# Minibinder contacts on a gammaproteobacterial amidase

The binder covers a surface of N-acetylmuramoyl-L-alanine amidase, from Gammaproteobacteria, made up of one face of a helix, the strands beside it and neighboring loops. The helix mixes charged side chains with hydrophobic ones.

Target sequence, possibly a single domain of the enzyme: MERTINTLVIHCAATPNGRWTTVEDIDGWHRDRGFRRLPTLIGFNQPRLRHIGYHFVVYISGAVATGRGLREVGAHARGHNETSIGICLVGTDRFTAAQWSALRDFVTGITIKYPGMKVMGHNEVSKKSCPGFDVQAWLVRGMKPEPENILEDVR

Starting design, a 67-residue minibinder: MSERERDVRRIVREVNRALRRFKRENPEIVEIRVFDFVDEDDVNFIIAFTFKSGEIIIAFLEVPLKR

Co-folded model of the target and the binder:
């Protein structure tokens, strides 16, 4: 069954900045929160991730992993899951240069697939601080992050 | 692993191979970043080409899955 997708919601994982976190970690946390995927849809993408609510996760390396398939309703933004894609940056409010580059390229590309797609942060539709930056301001600046939101190399 | 998962992996592998060849043939390209994901009918690719000039061009590609 096909759903209308008109929104991208950007999240953070609320994990310590710079801590390595995987889709398997997130899947375990979403299991504990009671998130479940429908048996009829799970087989289209990442069937081993039984609980993950996001469609995409951006690792601290800038690699983009997948979760739920595009036709699968997510579990990431109460009241907005039906018509949105959820993408999650590992971290809280400081992300690596590689994560910022990956997010920029992903947002540019996904809006080609879905012309007119609205891009927003989770904090625009909830009381949470997630994703730790002002997405609208970031978009207006050409997807260039503020210095305080960049995680520099850790030695 | 299901037949669908094998087909997705095969398509991803073939596209990445083609992009590596394309990069070798076009030395003005310094990096190709690729994101792949599936919907019910297609493997989708977002492809970012970074040039020596610093310019970035984004392409979108859909490759149908077998029924």
């Amino acid at each position: 069954m096909e759903r209308t997708i008109n929104t991208l919601v950007i999240h953070c994982a609320a994990t310590p900045n710079g801590r390595w976190t995987t889709v398997e970690d997130i899947d375990g946390w979403h299991r504990d929160r009671g998130f479940r995927r429908l048996p009829t849809l799970i087989g289209f993408n990442q069937p081993r991730l039984r609980h993950i609510g996001y469609h995409f996760v951006v690792y601290i390396s800038g690699a983009v992993a997948t979760g739920r398939g595009l036709r699968e309703v997510g579990a990431h933004a109460r009241g907005h899951n039906e018509t949105s894609i959820g993408i999650c940056l590992v971290g809280t409010d400081r992300f690596t240069a590689a994560q910022w580059s990956a997010l920029r390229d992903f947002v540019t590309g996904i809006t080609i697939k879905y012309p007119g797609m609205k891009v927003m942060g989770h904090n625009e539709v909830s009381k949470k601080s997630c994703p730790g930056f002002d997405v609208q301001a970031w978009l207006v600046r050409g997807m260039k992050p503020e210095p305080e939101n960049i995680l520099e190399d850790v030695r | 692993m299901s037949e669908r998962e094998r087909d997705v992996r095969r398509i991803v592998r073939e596209v990445n191979r083609a992009l590596r060849r394309f990069k070798r043939e076009n030395p003005e390209i310094v990096e190709i970043r690729v994101f792949d994901f599936v919907d019910e009918d297609d493997v989708n690719f977002i492809i970012a080409f970074t040039f020596k000039s610093g310019e970035i061009i984004i392409a979108f590609l859909e490759v149908p899955l077998k029924r």

Every structure and binding effect described here is predicted by computation, not measured. Each variant carries one binder mutation and is compared with the working design, the best one up to that point.

## The binder's sheet and first helix

Ile46His alters the binder's second strand, where isoleucine rests against target Phe106, Gly109 and Ile110. The variant ranks far lower, and no reliable bound arrangement emerges. A polar ring is probably a poor match for this nonpolar patch.

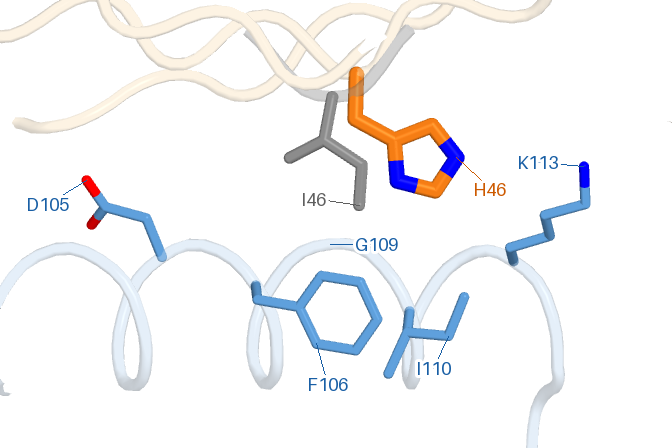
Ile46His near target Phe106, Gly109 and Ile110, with the old side chain gray, the new one orange and target residues blue. Throughout, dashed lines are the polar contacts of just the one model drawn; the text goes by what most predictions agree on, which may be fewer bonds.

Phe37Tyr adds a hydroxyl to a first-strand ring that contacts target Phe56, Leu70, Ile110 and Lys113. Predicted affinity is lower. Tyrosine hydrogen-bonds to Lys113 but leaves Ile110, and binder Asp39 loses its contacts with Leu70 and Lys113. The new bond apparently does not repay those losses.

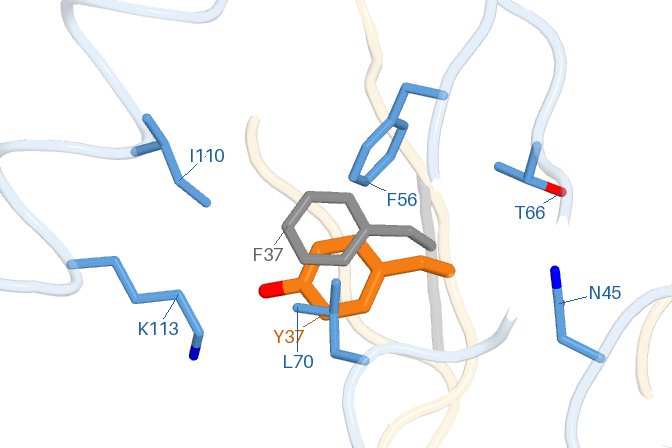
Phe37Tyr among target Phe56, Leu70, Ile110 and Lys113.

In the binder's first helix, Glu5Ser shortens a side chain that touches target Pro47. The mutation is predicted to be neutral and is not kept. Serine makes no lasting contact, so the one with Pro47 seems dispensable.

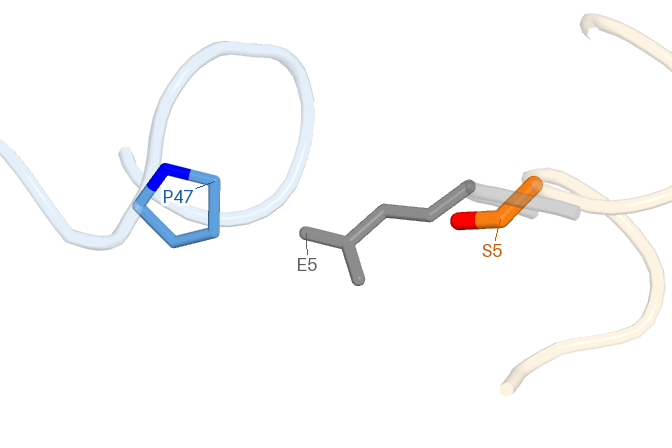
Glu5Ser beside target Pro47.

Phe35Met replaces a first-strand ring lying against target Val64, Ala102, Asp105 and Phe106. It ranks higher and becomes the working design. Methionine keeps the same partners, while binder Ile46 loses touch with target Ile110. A flexible chain may settle more easily here, but the contacts offer no clear explanation.

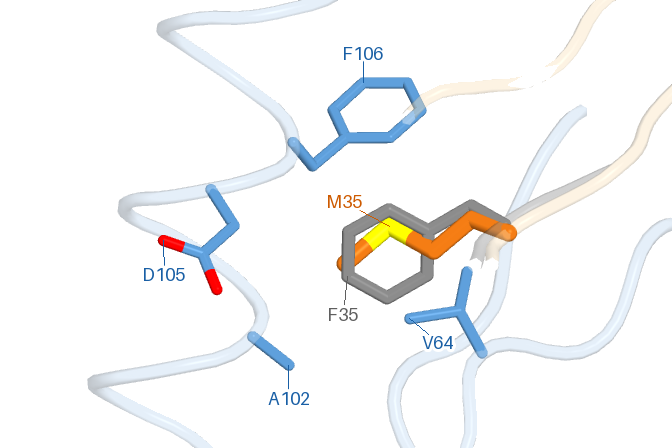
Phe35Met with target Val64, Ala102, Asp105 and Phe106.

## Along the target helix

Ile56Glu puts a charge on the binder's third strand, where isoleucine only grazes target Arg104 and Asp105. This is predicted to be beneficial and is carried forward. Glutamate forms a salt bridge with Arg104, which likely outweighs its closeness to the negative Asp105.

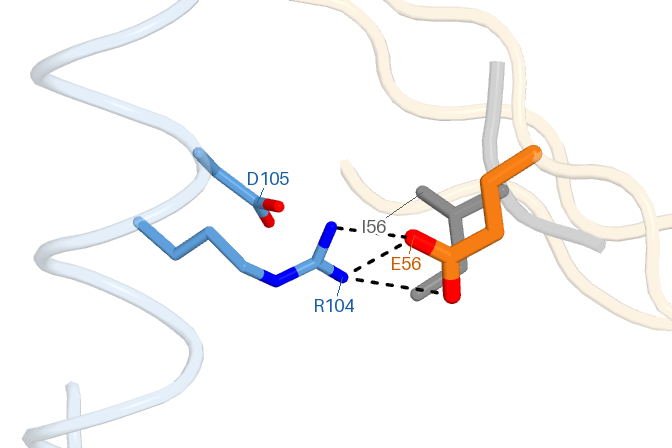
Ile56Glu next to target Arg104 and Asp105.

Ile46Val trims one carbon from the side chain that now contacts target Phe106 and Gly109. Predicted affinity falls. Valine touches Asp105 and Gly109 but no longer Phe106, suggesting that it is too short to fill the site.

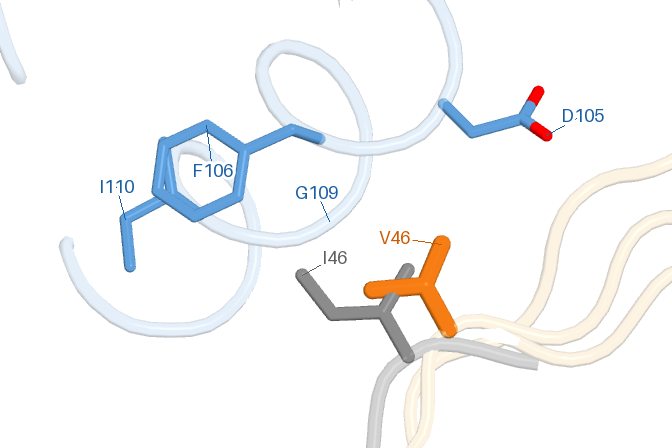
Ile46Val facing target Asp105, Phe106 and Gly109.

Met35Phe restores the original ring in place of a methionine touching target Val64, Ala102 and Phe106. The ranking is essentially unchanged, and methionine stays. Phenylalanine contacts Phe56, Val64 and Phe106 on the target. Methionine's earlier advantage may therefore depend on the rest of the design, which now includes Glu56.

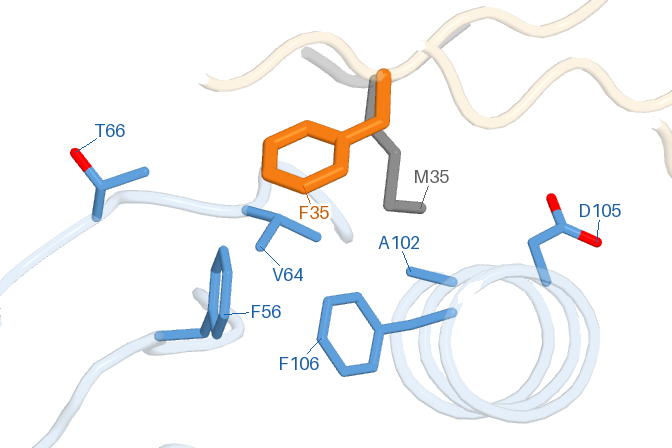
Met35Phe near target Phe56, Val64, Ala102 and Phe106.

On the third strand, Phe60Val removes a ring spanning target Gly109, Ile112 and Lys113. The predicted effect is neutral, so phenylalanine remains. Valine retains Gly109 and Ile112, and binder Phe37 picks up Lys113. A smaller hydrophobic group seems sufficient.

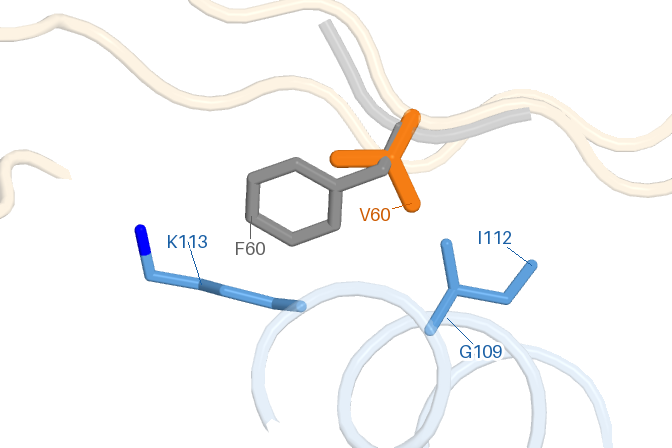
Phe60Val against target Gly109, Ile112 and Lys113.

## The binder's acidic loop and third strand

Asp39Phe replaces a loop residue that touches target Leu70 and forms a salt bridge with Lys113. It is predicted to be strongly deleterious. The ring contacts target Asn45, Phe56, Thr66, Gly69 and Leu70, but the bridge is gone, and binder Glu40 and Asp41 lose contacts with target Arg71. Accommodating the bulk probably displaces the loop.

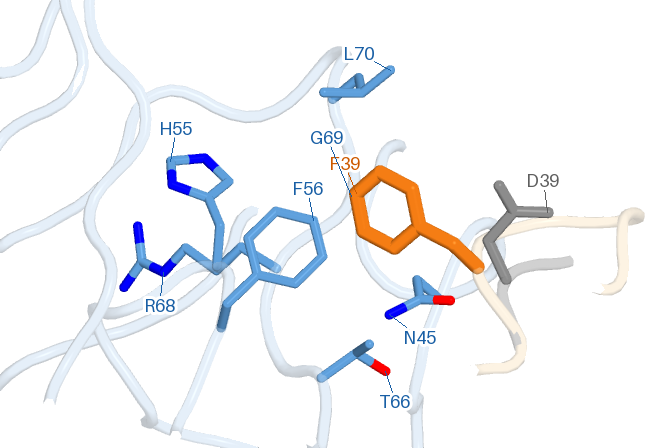
Asp39Phe near target Asn45, Phe56, Thr66, Gly69 and Leu70, with the old binder laid onto the new pose.

Ile58Ser shrinks a third-strand side chain that sits against target Asp105 and Thr108. The variant ranks higher and takes over as the working design. Serine only brushes Thr108 and Ile112. Elsewhere, binder Val38 gains a backbone hydrogen bond to target Asn45, and binder Glu40 reaches target Gly69 and the Leu70 backbone, while binder Asp39 and Asn44 give up their links to target Lys113. Less bulk may let the binder settle toward the target's loops.

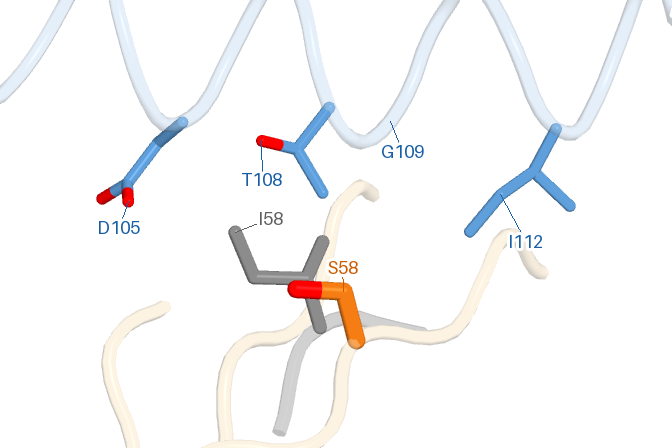
Ile58Ser beside target Asp105, Thr108 and Ile112.

Glu62Lys reverses the charge of a third-strand residue that is salt-bridged to target Lys113. Predicted affinity is lower. The new lysine finds no stable partner, and the likely cost is trading an attraction for two positive charges in the same area.

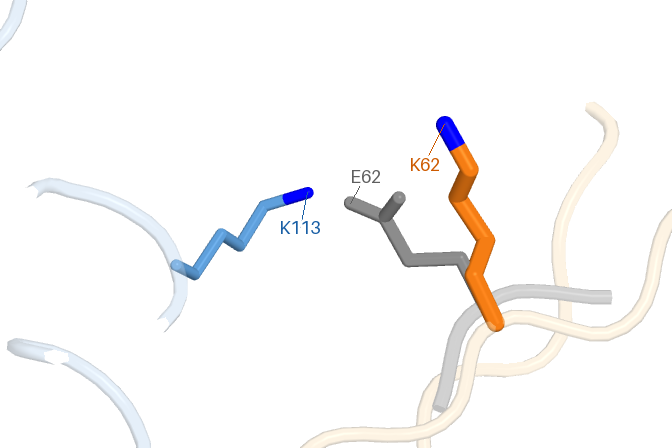
Glu62Lys near target Lys113.

## Between the target's helix and loops

Ile46Leu moves the branch point of the side chain against target Phe106 and Gly109. It ranks lower. Leucine keeps both partners, but binder Phe60 loses target Gly109 and Ile110. Given the histidine and valine results, the site appears to select for isoleucine's shape as well as its hydrophobicity.

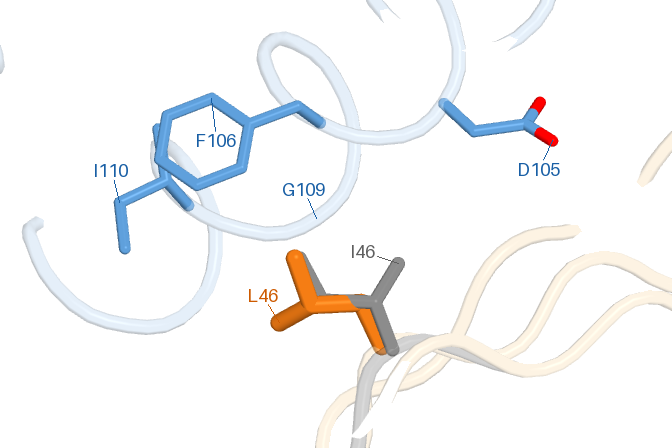
Ile46Leu against target Phe106, Gly109 and Ile110.

Glu40Met removes the charge from a loop residue that contacts target Phe44, Gly69 and Arg71, hydrogen-bonds to the backbone of Leu70 and Arg71, and lies near Glu72. The prediction is deleterious. Methionine retains only Phe44 and Arg71. The lost hydrogen bonds probably matter more than any relief from Glu72's like charge.

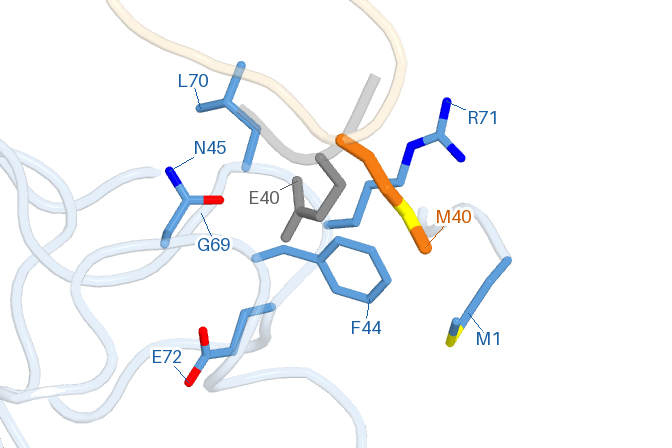
Glu40Met among target Phe44, Gly69, Leu70, Arg71 and Glu72.

Ser58Asp introduces an acid where serine lightly meets target Thr108 and Ile112. Predicted affinity drops sharply. Aspartate contacts Thr108 but sits close to target Asp105, so repulsion is a plausible cause. Unlike binder Glu56, it has no compensating salt bridge.

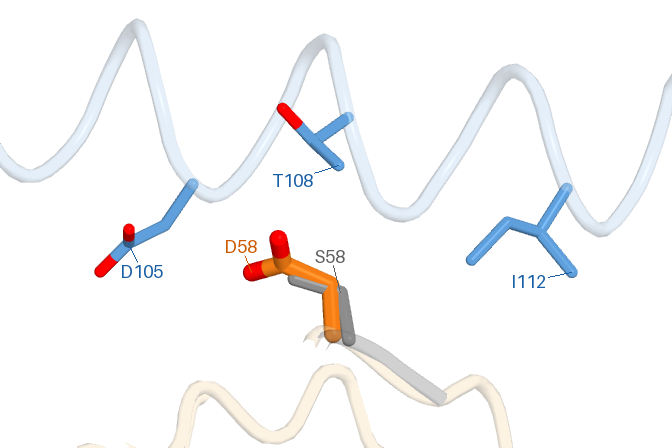
Ser58Asp with target Asp105, Thr108 and Ile112.

Ala48Gly deletes a second-strand methyl group that just reaches target Asp105. This variant ranks lower. Glycine makes no persistent contact, and binder Glu40 loses target Gly69 and its bond to the Leu70 backbone. Glycine tends to destabilize strands, so the cost may lie in a looser sheet.

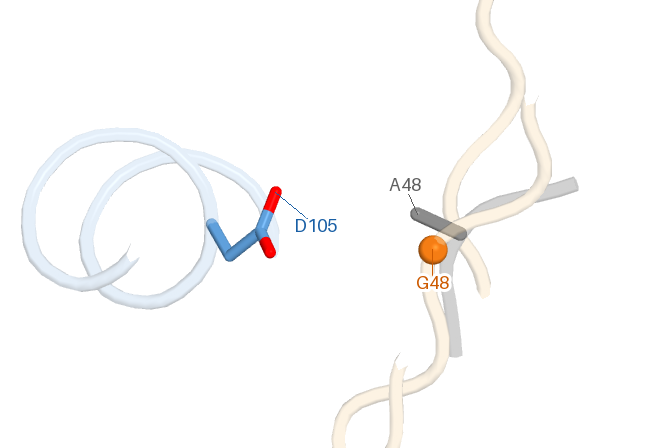
Ala48Gly opposite target Asp105.

Glu40Asp keeps the charge but shortens the side chain that hydrogen-bonds to the backbone of target Leu70 and Arg71. It is predicted to be deleterious. Aspartate touches target Phe44 and forms a salt bridge with Arg71, but misses both backbone bonds, and binder Asp41 loses its own bridge to Arg71. The site seems to need glutamate's reach along with its carboxylate.

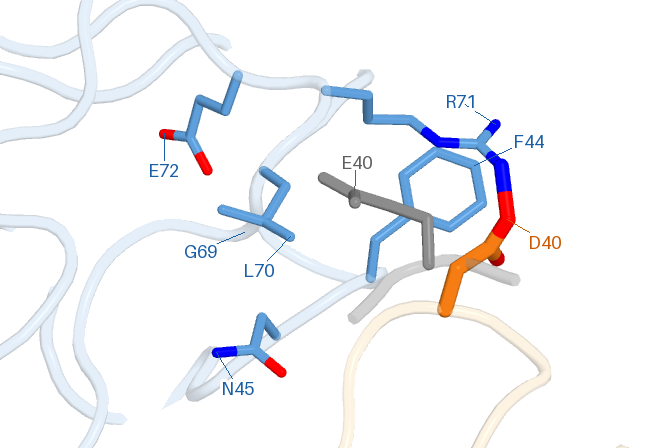
Glu40Asp near target Phe44, Leu70 and Arg71.

## The face of the target helix

Phe60Asn puts a small amide where the ring now covers target Gly109, Ile110, Ile112 and Lys113. The variant ranks much lower. Asparagine hydrogen-bonds to the Gly109 backbone and touches Ile112, but leaves the other two. Since valine was tolerated in an earlier working design, polarity is a likelier problem than size.

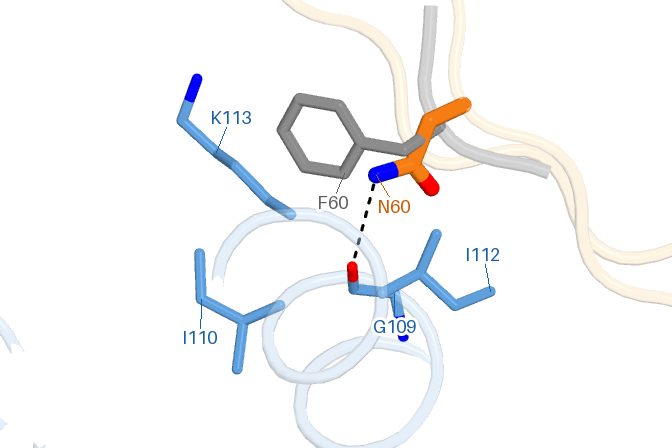
Phe60Asn facing target Gly109, Ile110, Ile112 and Lys113.

Met35Gln places a polar chain of similar length against methionine's partners, target Val64, Ala102 and Phe106. Predicted affinity is about the same, and methionine is retained. Glutamine still contacts Val64 and Phe106 and hydrogen-bonds to the Ala102 backbone, which may offset the cost of its polarity.

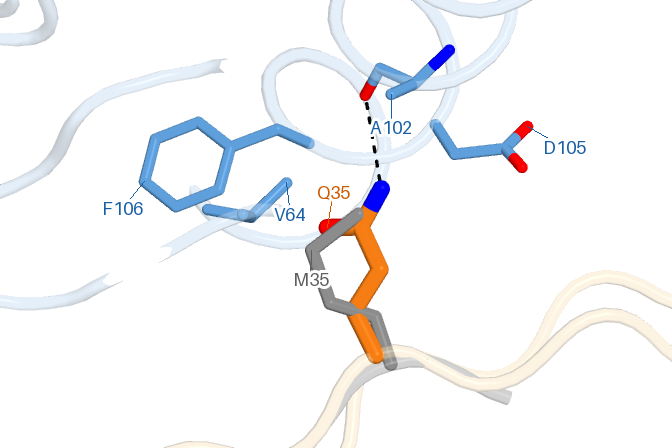
Met35Gln with target Val64, Ala102 and Phe106.

Glu56Ile returns to the starting residue, removing the acid that pairs with target Arg104 near Asp105. It ranks lower. Isoleucine holds no consistent target contact, supporting the inference that the salt bridge accounts for glutamate's advantage.

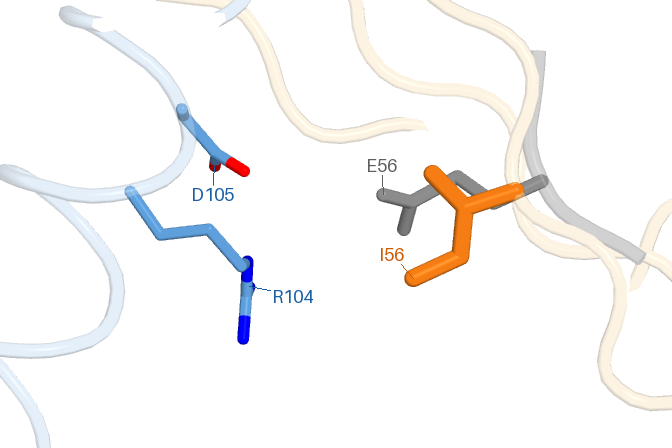
Glu56Ile beside target Arg104 and Asp105.

## The resulting interface

The best design overall combines Phe35Met, Ile56Glu and Ile58Ser. It ranks far higher than the starting design, and its interface is predicted with confidence.

Final sequence: MSERERDVRRIVREVNRALRRFKRENPEIVEIRVMDFVDEDDVNFIIAFTFKSGEEISAFLEVPLKR

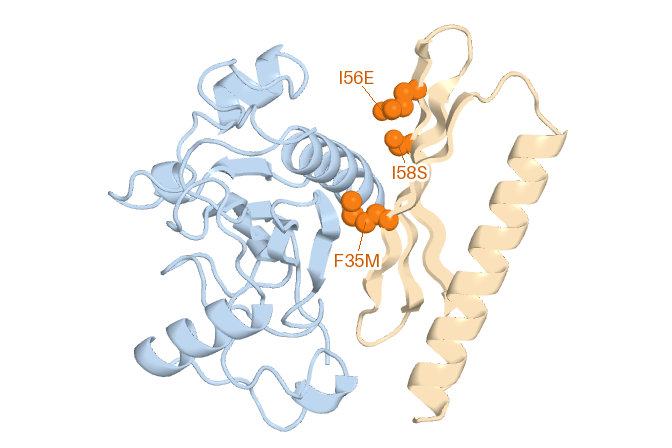
The whole final complex, with the target pale blue, the binder pale orange and side chains that differ from the start as orange spheres.

The predictions favor a hydrophobic center on the binder: isoleucine at 46 against target Phe106 and Gly109, phenylalanine rather than tyrosine at 37 against target Phe56, and a nonpolar residue at 60 by target Ile112. Binder position 35 is more permissive, with phenylalanine and glutamine each matching methionine in later comparisons.

Around that center, they favor acids matched to the target's basic residues: binder Glu56 with Arg104, and binder Glu62 with Lys113. In the binder's loop, Glu40 supplies the length and carboxylate to reach the backbone of target Leu70 and Arg71, while Asp41, never itself mutated, pairs with Arg71. Binder position 58 does best with small, uncharged serine.

The choices predicted to cost most are histidine at binder position 46, asparagine at 60, a bulky ring at 39, and an acid at 58 beside target Asp105. Glycine at 48 and a positive charge at 62 are also disfavored.